Antibody Fv variants against a RelE/StbE family toxin

The target was a RelE/StbE family addiction module toxin from Bacillota.

Target sequence: MKYKIVRTDKADEQLREITFYIAEDSGSIDIALNYLDKIEAAINDLEDFSMSGSIPRYSILRKQGYRVLIVERHLIFYKVDDNKRTVIIYAIVDGRREYRNLI

Starting Fv, numbered sequentially along each chain: VH: QVQLVQSGAEVKKPGASVKVSCKGSGYTLEGYNMHWVRQAPGQRLEWIGDIILVVDKAYYNQKFKGRVTLTVDISASTAYMELSSLRSEDTAVYYCARVPPVEPGKPYEEVWGQGTLVTVSS VL: DVVMTQSPLSLPVTPGEPASISCRSSQSLLGSSGYTYLNWYLQKPGQSPQLLIYGASNRASGVPDRFSGSGSGTDFTLKISRVEAEDVGVYYCMQSLSSPYTFGQGTKVEIK

The predicted pose of the binder on its target:
């Protein structure tokens, strides 16, 4: 049973920023595209495995129904809307960034 | 006042392992990252690794890959660092630090443990 | 690894006078969000490190306003406007942009 994947405008912006930063920092578009592929593959797996992300060990985020995927040092925060069979990607952030304000 | 209290000094032989504990008060670790840093006598500070508590994921300085394990027991408010296959050059003071995620424009505070001397002697 | 280089390594000071410590990184510490991943720490004799400055220029909670940080990119400066006796110790810069996180050699500040 496949879930629809939806990304917020904020999550899309964050993913573009990450990709651009890696391309500039490494000097290699290929390194940046490979990293983007890892992030997108992890997100796409949620079509079949919507509950596979870790439950946050931060009570406020857990109570709001967030789950999290990890790619290298980036955290992908998402929620599952079972009624609409939809996974909503809310944020894609470096683990050093403030994620306590996802609300 | 939030405090991190580390376990006492240890003397070990080469090849042994050491496990240093770092206990915080109450629920003080939730939502933070725990870092481990060491300082050999007369040397600069050296980052060992960190653990992102929200996802219980540890990251290591590659220099220590395969020898160090970082864990946290949230219910006990205690972080642990285990270093195996000890060598004389591992003699150092080991520190834990509780570090919030960075949020520009908001107050930022780190809490450091008192340090644990680990001495490795042949 | 990002190399962090401090200057001077030893800084004898007279109380009441200003002091300045330089830190240079082998690559830019400016992240994609515009945040600069440069911290300054003080380790007083016999004590754990304590954070003074984060993000190159922001004072940490409880740090006196005589401490200030400046700089961007690869060149950073910590200034103490009027050195006090309690400011003695070793000052470290640290980068947290790229793993492994790395520290400078330290600058020992002492009363002359």
């Amino acid at each position: 049973m496949k879930y629809k994947i939806v990304r917020t405008d904020k999550a899309d912006e964050q993913l573009r920023e990450i990709t651009f930063y890696i391309a500039e920092d490494s000097g290699s578009i290929d390194i940046a595209l490979n990293y983007l592929d890892k992030i997108e593959a992890a997100i796409n797996d949620l079509e079949d495995f919507s509950m596979s992300g870790s439950i946050p060990r931060y009570s406020i985020l857990r109570k709001q129904g967030y789950r999290v995927l990890i790619v290298e040092r980036h955290l992908i925060f998402y929620k599952v809307d079972d009624n609409k069979r939809t996974v909503i990607i809310y944020a894609i952030v470096d683990g050093r960034r403030e994620y306590r304000n996802l609300i | 006042q939030v405090q991190l209290v580390q376990s006492g000094a240890e003397v070990k032989k080469p090849g042994a392992s050491v496990k240093v504990s770092c206990k915080g008060s109450g629920y003080t670790l939730e939502g933070y990252n725990m870092h481990w840093v060491r300082q050999a006598p007369g040397q600069r500070l050296e980052w060992i690794g960190d653990i992102i508590l929200v996802v219980d994921k540890a990251y290591y300085n590659q220099k220590f890959k395969g020898r160090v394990t970082l864990t946290v027991d949230i219910s006990a408010s205690t972080a642990y660092m285990e270093l195996s296959s000890l060598r004389s050059e591992d003699t150092a003071v080991y520190y834990c630090a509780r570090v919030p995620p960075v949020e520009p424009g908001k107050p930022y505070e780190e809490v450091w443990g008192q340090g644990t001397l680990v001495t490795v002697s042949s | 690894d990002v190399v962090m280089t401090q200057s001077p390594l030893s800084l004898p000071v007279t109380p009441g006078e200003p002091a300045s410590i330089s830190c240079r990184s082998s690559q830019s510490l400016l992240g994609s969000s515009g945040y600069t991943y440069l911290n300054w720490y003080l380790q007083k004799p016999g004590q754990s490190p304590q954070l003074l400055i984060y993000g190159a220029s922001n004072r940490a909670s409880g740090v006196p306003d005589r401490f200030s940080g400046s700089g961007s990119g690869t060149d950073f400066t910590l200034k103490i406007s009027r050195v006090e006796a309690e400011d003695v110790g070793v000052y470290y810069c640290m980068q947290s942009l790229s793993s492994p996180y790395t520290f400078g050699q330290g600058t020992k500040v002492e009363i002359k």

All structures and outcomes were computed rather than measured, with each effect judged by comparing predicted interfaces.

Trial 1. Heavy-chain Y32R replaced a CDR-H1 tyrosine that grazed target Arg100. The variant ranked lower, and the starting design remained the incumbent. No reliable pose emerged, but a positive charge so near an arginine may have been repelled.

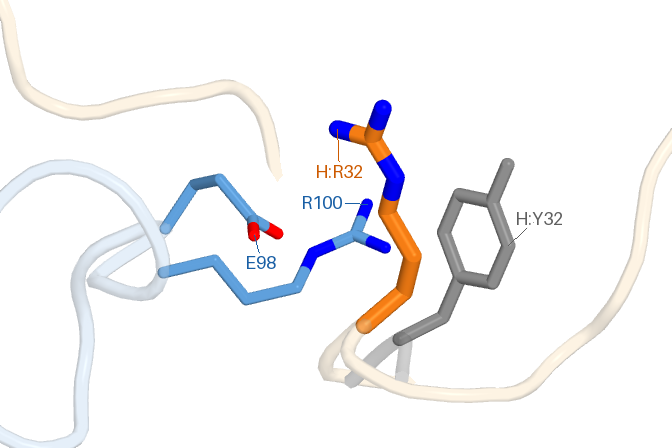
Heavy-chain Y32R is shown with target Glu98 and Arg100, with the old side chain gray, the new one orange and the target residues blue. Dashes in these pictures mark polar contacts in a single prediction; the text counts only contacts that most of the models share.

Trial 2. Heavy-chain G31W put tryptophan in place of a CDR-H1 glycine that lightly touched target Tyr58, Tyr99 and Arg100. The predicted effect was negative. The binding geometry became uncertain, perhaps because the loop lacked room for a large ring.

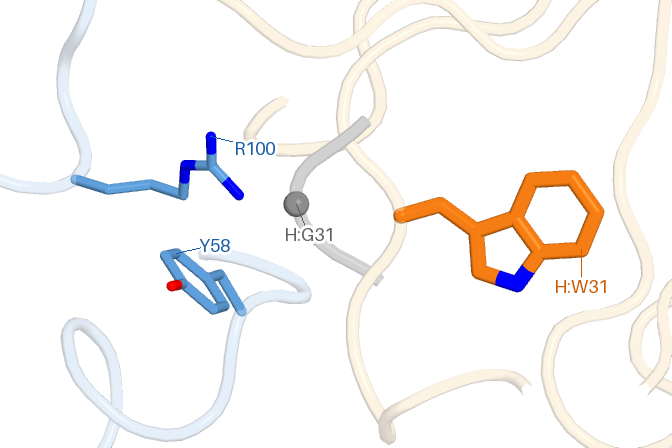
Heavy-chain G31W is overlaid on the earlier design's pose, beside target Tyr58 and Arg100.

Trial 3. Heavy-chain K57H in CDR-H2 came with light-chain S33E in CDR-L1. The old residues only brushed target Ile70 and Arg97, respectively. The pair ranked higher and became the incumbent. The histidine packed against Ile70, a strand residue, and the glutamate against Arg97, in a loop. Closer packing and complementary charge plausibly outweighed a few contacts lost elsewhere, though this trial alone could not divide the credit.

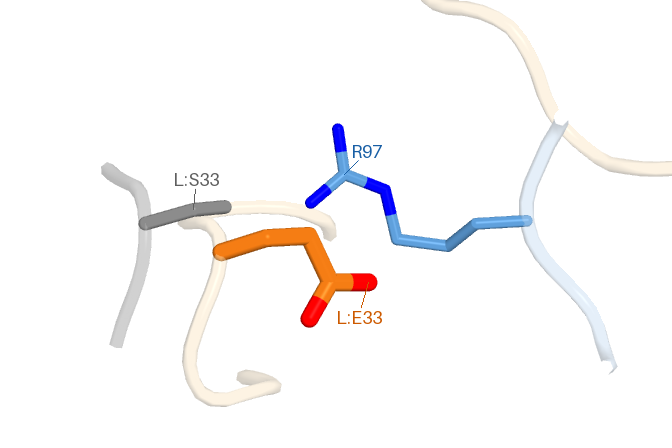
Light-chain S33E is shown beside target Arg97.

Trial 4. Heavy-chain D50W replaced a CDR-H2 aspartate salt-bridged to target Arg73, while light-chain S98G removed a CDR-L3 serine that skimmed target Arg96. The variant ranked far lower. It could not be placed confidently on the target, and losing the charge pair was one likely cause.

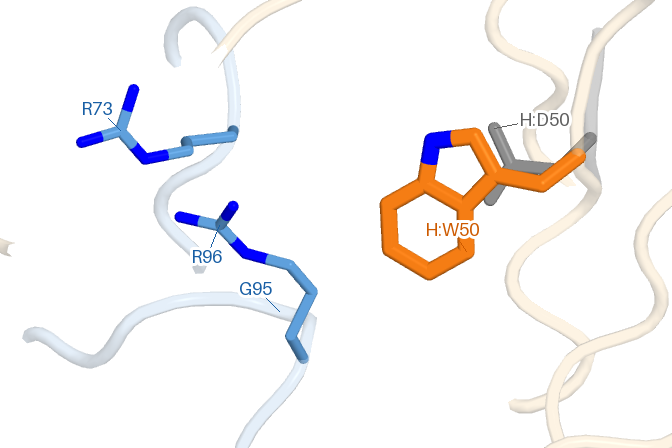
Heavy-chain D50W appears with target Arg73, Gly95 and Arg96.

Trial 5. Heavy-chain D50W was next made alone, again removing the acidic partner of target Arg73. It was expected to reduce affinity greatly. With no dependable pose here either, this mutation was sufficient for a large loss, whether through the missing charge, the added bulk or both.

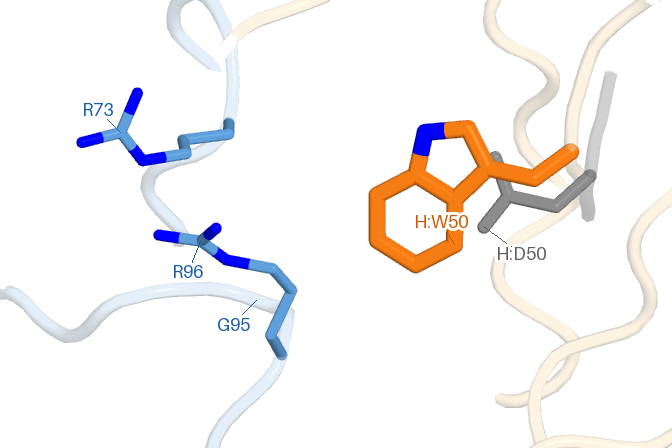
The single mutation, heavy-chain D50W, is drawn with target Arg73, Gly95 and Arg96.

Trial 6. Heavy-chain Y59T was paired with light-chain G31D. The CDR-H2 tyrosine had lain against target Glu72 and Arg73 and hydrogen-bonded to the Glu72 backbone, while the CDR-L1 glycine just reached target Tyr21. The predicted effect was strongly negative. The complex was not modelled with confidence. Threonine was probably too short to replace the tyrosine, although the aspartate may also have contributed.

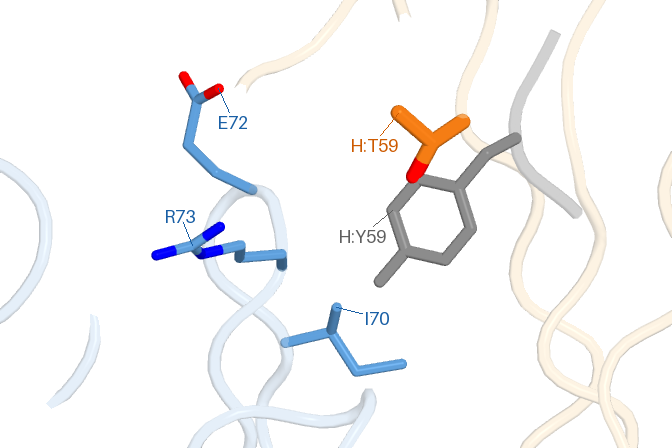
Heavy-chain Y59T is shown with target Ile70, Glu72 and Arg73.

Trial 7. Heavy-chain V102I in CDR-H3 accompanied light-chain L30V in CDR-L1. Both old residues made hydrogen bonds through their backbones, the first to the backbone of target Arg96 and Glu98, the second to target Tyr21. The combination was expected to enhance affinity and was carried forward. All these bonds persisted, so the contacts did not explain the gain.

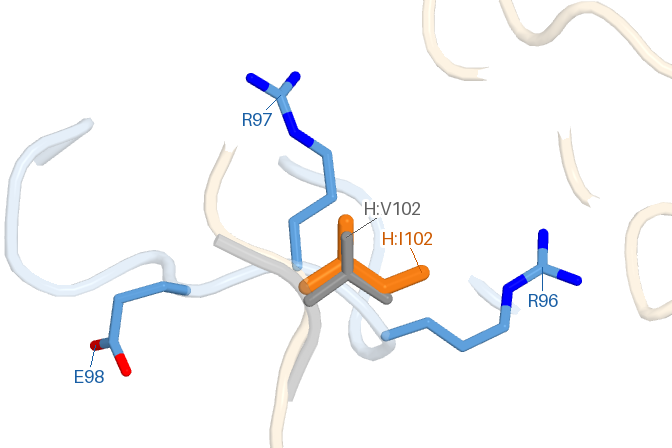
Heavy-chain V102I lies alongside target Arg96, Arg97 and Glu98.

Trial 8. Heavy-chain I102Q placed a polar side chain where isoleucine paired with the backbone of target Arg96 and Glu98. It ranked below the incumbent. The pairing survived, but heavy-chain Glu30 lost its packing on target Arg57, and light-chain Val30 its bond to target Tyr21. A hydrophobic, beta-branched residue may have held CDR-H3 in a more suitable shape.

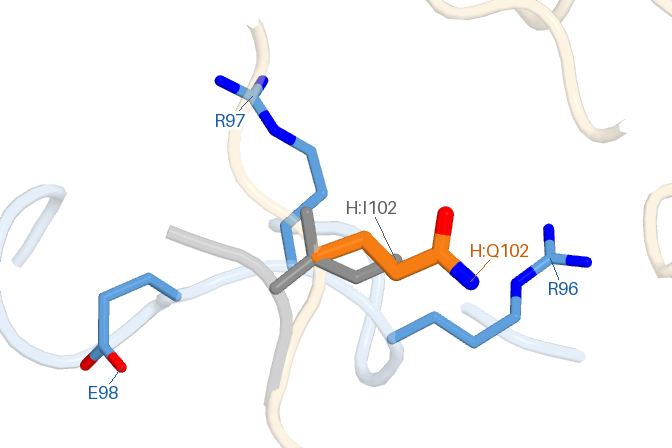
Heavy-chain I102Q is drawn with target Arg96, Arg97 and Glu98.

Trial 9. Heavy-chain E103Q was combined with light-chain L97I. The CDR-H3 glutamate had rested against target Glu98, despite their like charges, and hydrogen-bonded to target Asn101. The CDR-L3 leucine had bonded to target Arg96 through its backbone. The predicted effect was negative. The Glu98 packing and the backbone bond remained, but the Asn101 bond disappeared, as did one from light-chain Tyr101 to target Arg96. These losses may have outweighed any relief of repulsion.

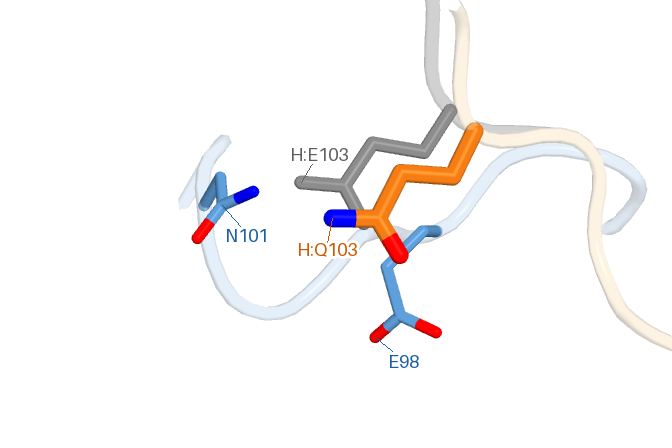
Heavy-chain E103Q appears with target Glu98 and Asn101.

Trial 10. Heavy-chain H57K restored lysine where histidine packed against target Ile70. The reversion ranked lower, which supported a contribution from the histidine itself. Lysine also packed on Ile70 here, but a compact, mostly neutral ring probably suited that hydrophobic surface better than a flexible, charged chain.

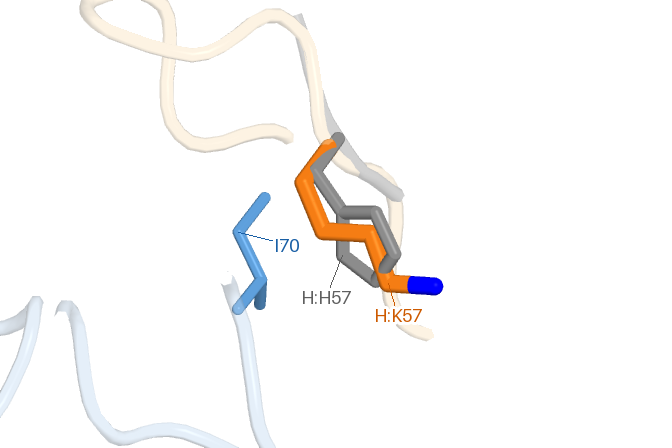
Heavy-chain H57K is shown next to target Ile70.

Trial 11. Light-chain S99D changed a CDR-L3 serine that had no consistent contact with the target. The predicted effect was positive, and the variant became the incumbent. The aspartate formed a salt bridge with target Arg73, joining heavy-chain Asp50. This added attraction apparently more than repaid the loss of a hydrogen bond from light-chain Tyr101 to the same arginine.

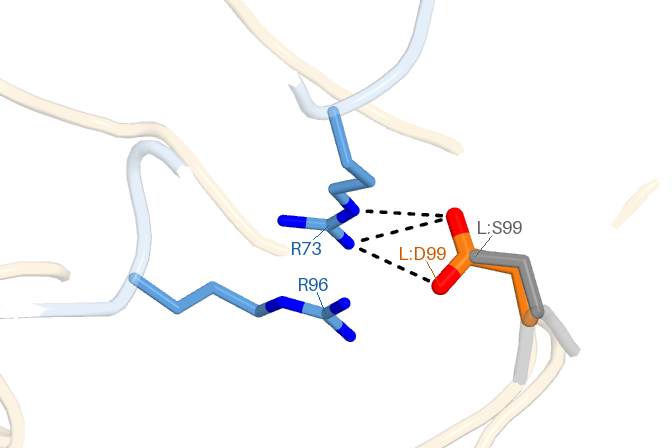
Light-chain S99D is drawn with target Arg73 and Arg96.

Trial 12. Heavy-chain Y59E and E103Q were made together, replacing the tyrosine on target Glu72 and Arg73 and the glutamate beside target Glu98. The pair was expected to reduce affinity sharply. No trustworthy pose was obtained. Removing the ring and placing an acid near Glu72 was a plausible cause, but neither mutation was tested alone.

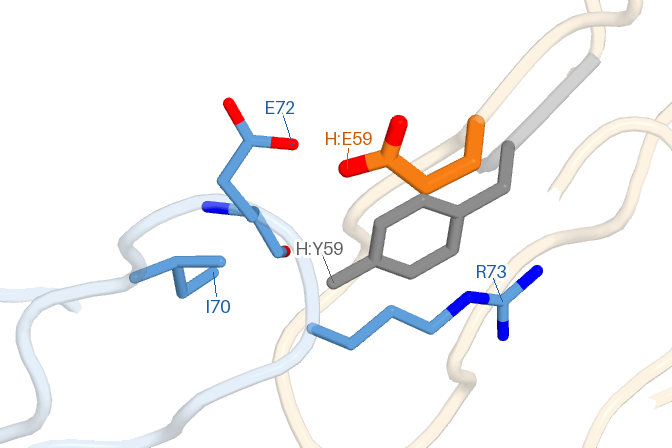
Heavy-chain Y59E appears with target Ile70, Glu72 and Arg73.

Trial 13. Heavy-chain D50E lengthened the acid bridging to target Arg73 by one methylene group. The variant ranked lower. The salt bridge held, but light-chain Tyr101 traded its hydrogen bond to target Arg96 for contacts with Arg73. This suggested that side-chain length mattered here as well as charge.

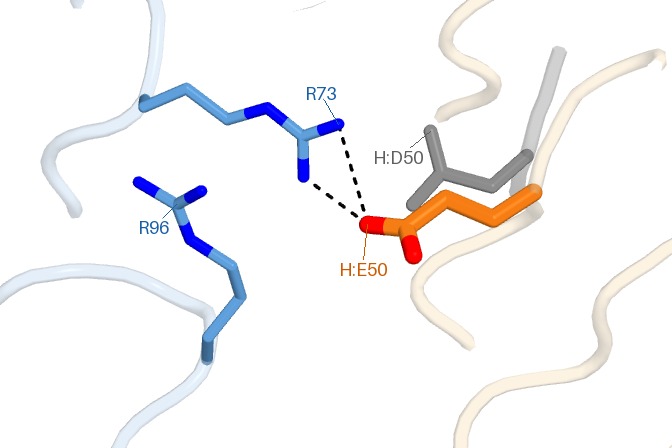
Heavy-chain D50E is shown with target Arg73 and Arg96.

Trial 14. Heavy-chain I52L altered a CDR-H2 residue that by then made only glancing contact with target Arg73, Gly95 and Arg96. It was expected to enhance affinity and was kept. Leucine packed against target Leu75, taking over from heavy-chain Val55, which now met target Ser54. Target Arg57 also gained packing from heavy-chain Glu30 and a hydrogen bond from the heavy-chain Leu53 backbone. Moving the side-chain branch outward probably let the loop seat more snugly.

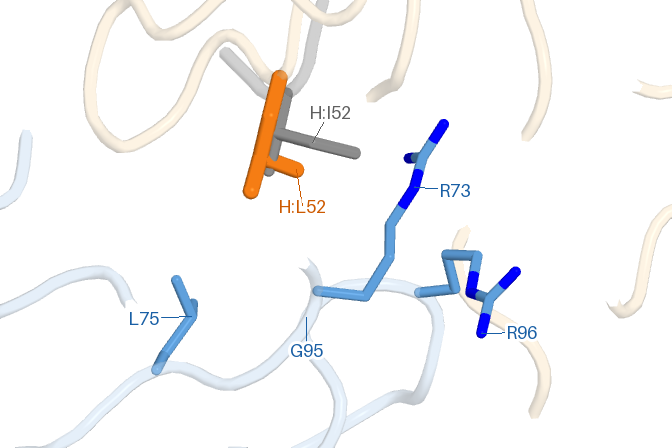
Heavy-chain I52L is drawn among target Arg73, Leu75, Gly95 and Arg96.

Trial 15. Heavy-chain I102D introduced an acid at the position whose backbone bonded to target Arg96 and Glu98. The predicted effect was negative. Those bonds remained, but despite some new contacts elsewhere, CDR-H2 lost packing on target Ser54, Pro56 and Leu75. As with glutamine, a polar residue seemed a poor substitute for isoleucine.

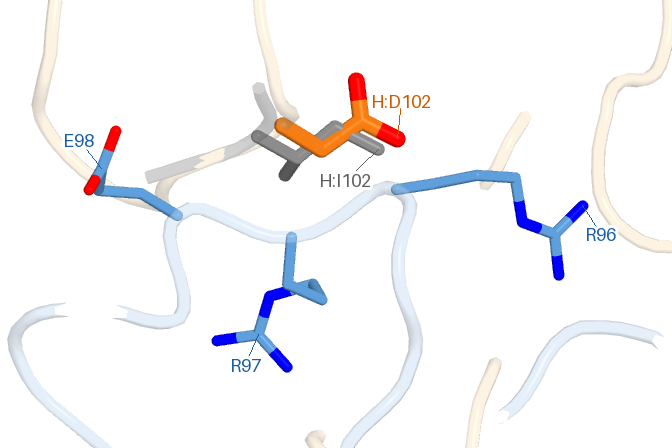
Heavy-chain I102D appears beside target Arg96, Arg97 and Glu98.

Trial 16. Heavy-chain E30W came with light-chain Y101Q. The CDR-H1 glutamate had leaned on target Arg57, while the CDR-L3 tyrosine packed on target Arg73 and hydrogen-bonded to target Arg96. Together they ranked lower. Tryptophan kept the Arg57 contact, whereas glutamine scarcely reached Arg73. Losing the tyrosine's contacts was the likelier cause, though it was not isolated.

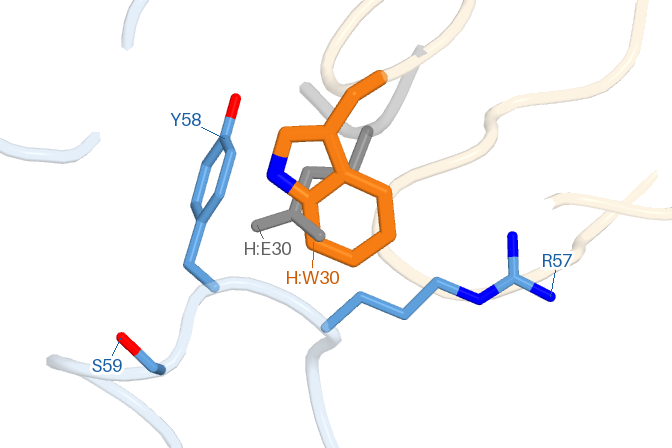
Heavy-chain E30W is shown with target Arg57, Tyr58 and Ser59.

Trial 17. Heavy-chain Y59M replaced the tyrosine that covered target Glu72 and Arg73 and bonded to the Glu72 backbone. The mutation was expected to reduce affinity. Methionine preserved the packing but not the hydrogen bond, suggesting that packing alone was not enough.

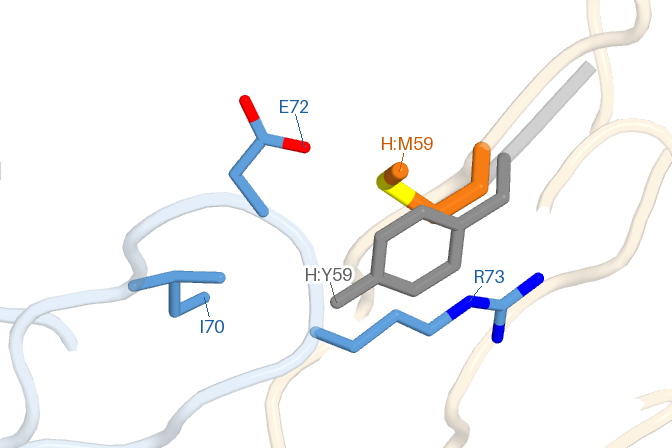
Heavy-chain Y59M is drawn with target Ile70, Glu72 and Arg73.

The best design overall was the incumbent from trial 14, carrying heavy-chain I52L, K57H and V102I and light-chain L30V, S33E and S99D. It ranked far higher than the start, and its interface was predicted with confidence.

Final sequence: VH: QVQLVQSGAEVKKPGASVKVSCKGSGYTLEGYNMHWVRQAPGQRLEWIGDILLVVDHAYYNQKFKGRVTLTVDISASTAYMELSSLRSEDTAVYYCARVPPIEPGKPYEEVWGQGTLVTVSS VL: DVVMTQSPLSLPVTPGEPASISCRSSQSLVGSEGYTYLNWYLQKPGQSPQLLIYGASNRASGVPDRFSGSGSGTDFTLKISRVEAEDVGVYYCMQSLSDPYTFGQGTKVEIK

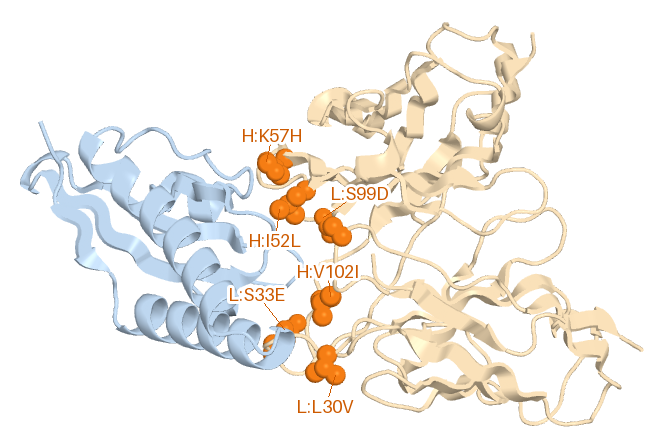
The whole final complex is shown with the target pale blue, the binder pale orange and the side chains that differ from the start as orange spheres.

Against this target, the predictions favored acidic residues facing its loop arginines. Heavy-chain Asp50 and light-chain Asp99 shared target Arg73. Heavy-chain Asp56 met target Arg57 and light-chain Glu33 met target Arg97, although neither was tested separately. Tyrosines that could both pack and hydrogen-bond were preferred at heavy-chain position 59 and, less certainly, light-chain position 101.

The target's hydrophobic strand residues, Val68, Ile70 and Leu75, were best covered by the moderately sized side chains of heavy-chain Leu52, Val55 and His57. At heavy-chain position 102, where the backbone paired with target Arg96 and Glu98, the predictions favored a branched hydrophobic residue over a polar one. Elsewhere in the heavy chain, they argued against enlarging Asp50, replacing Tyr59, or introducing tryptophan at position 31 or arginine at position 32.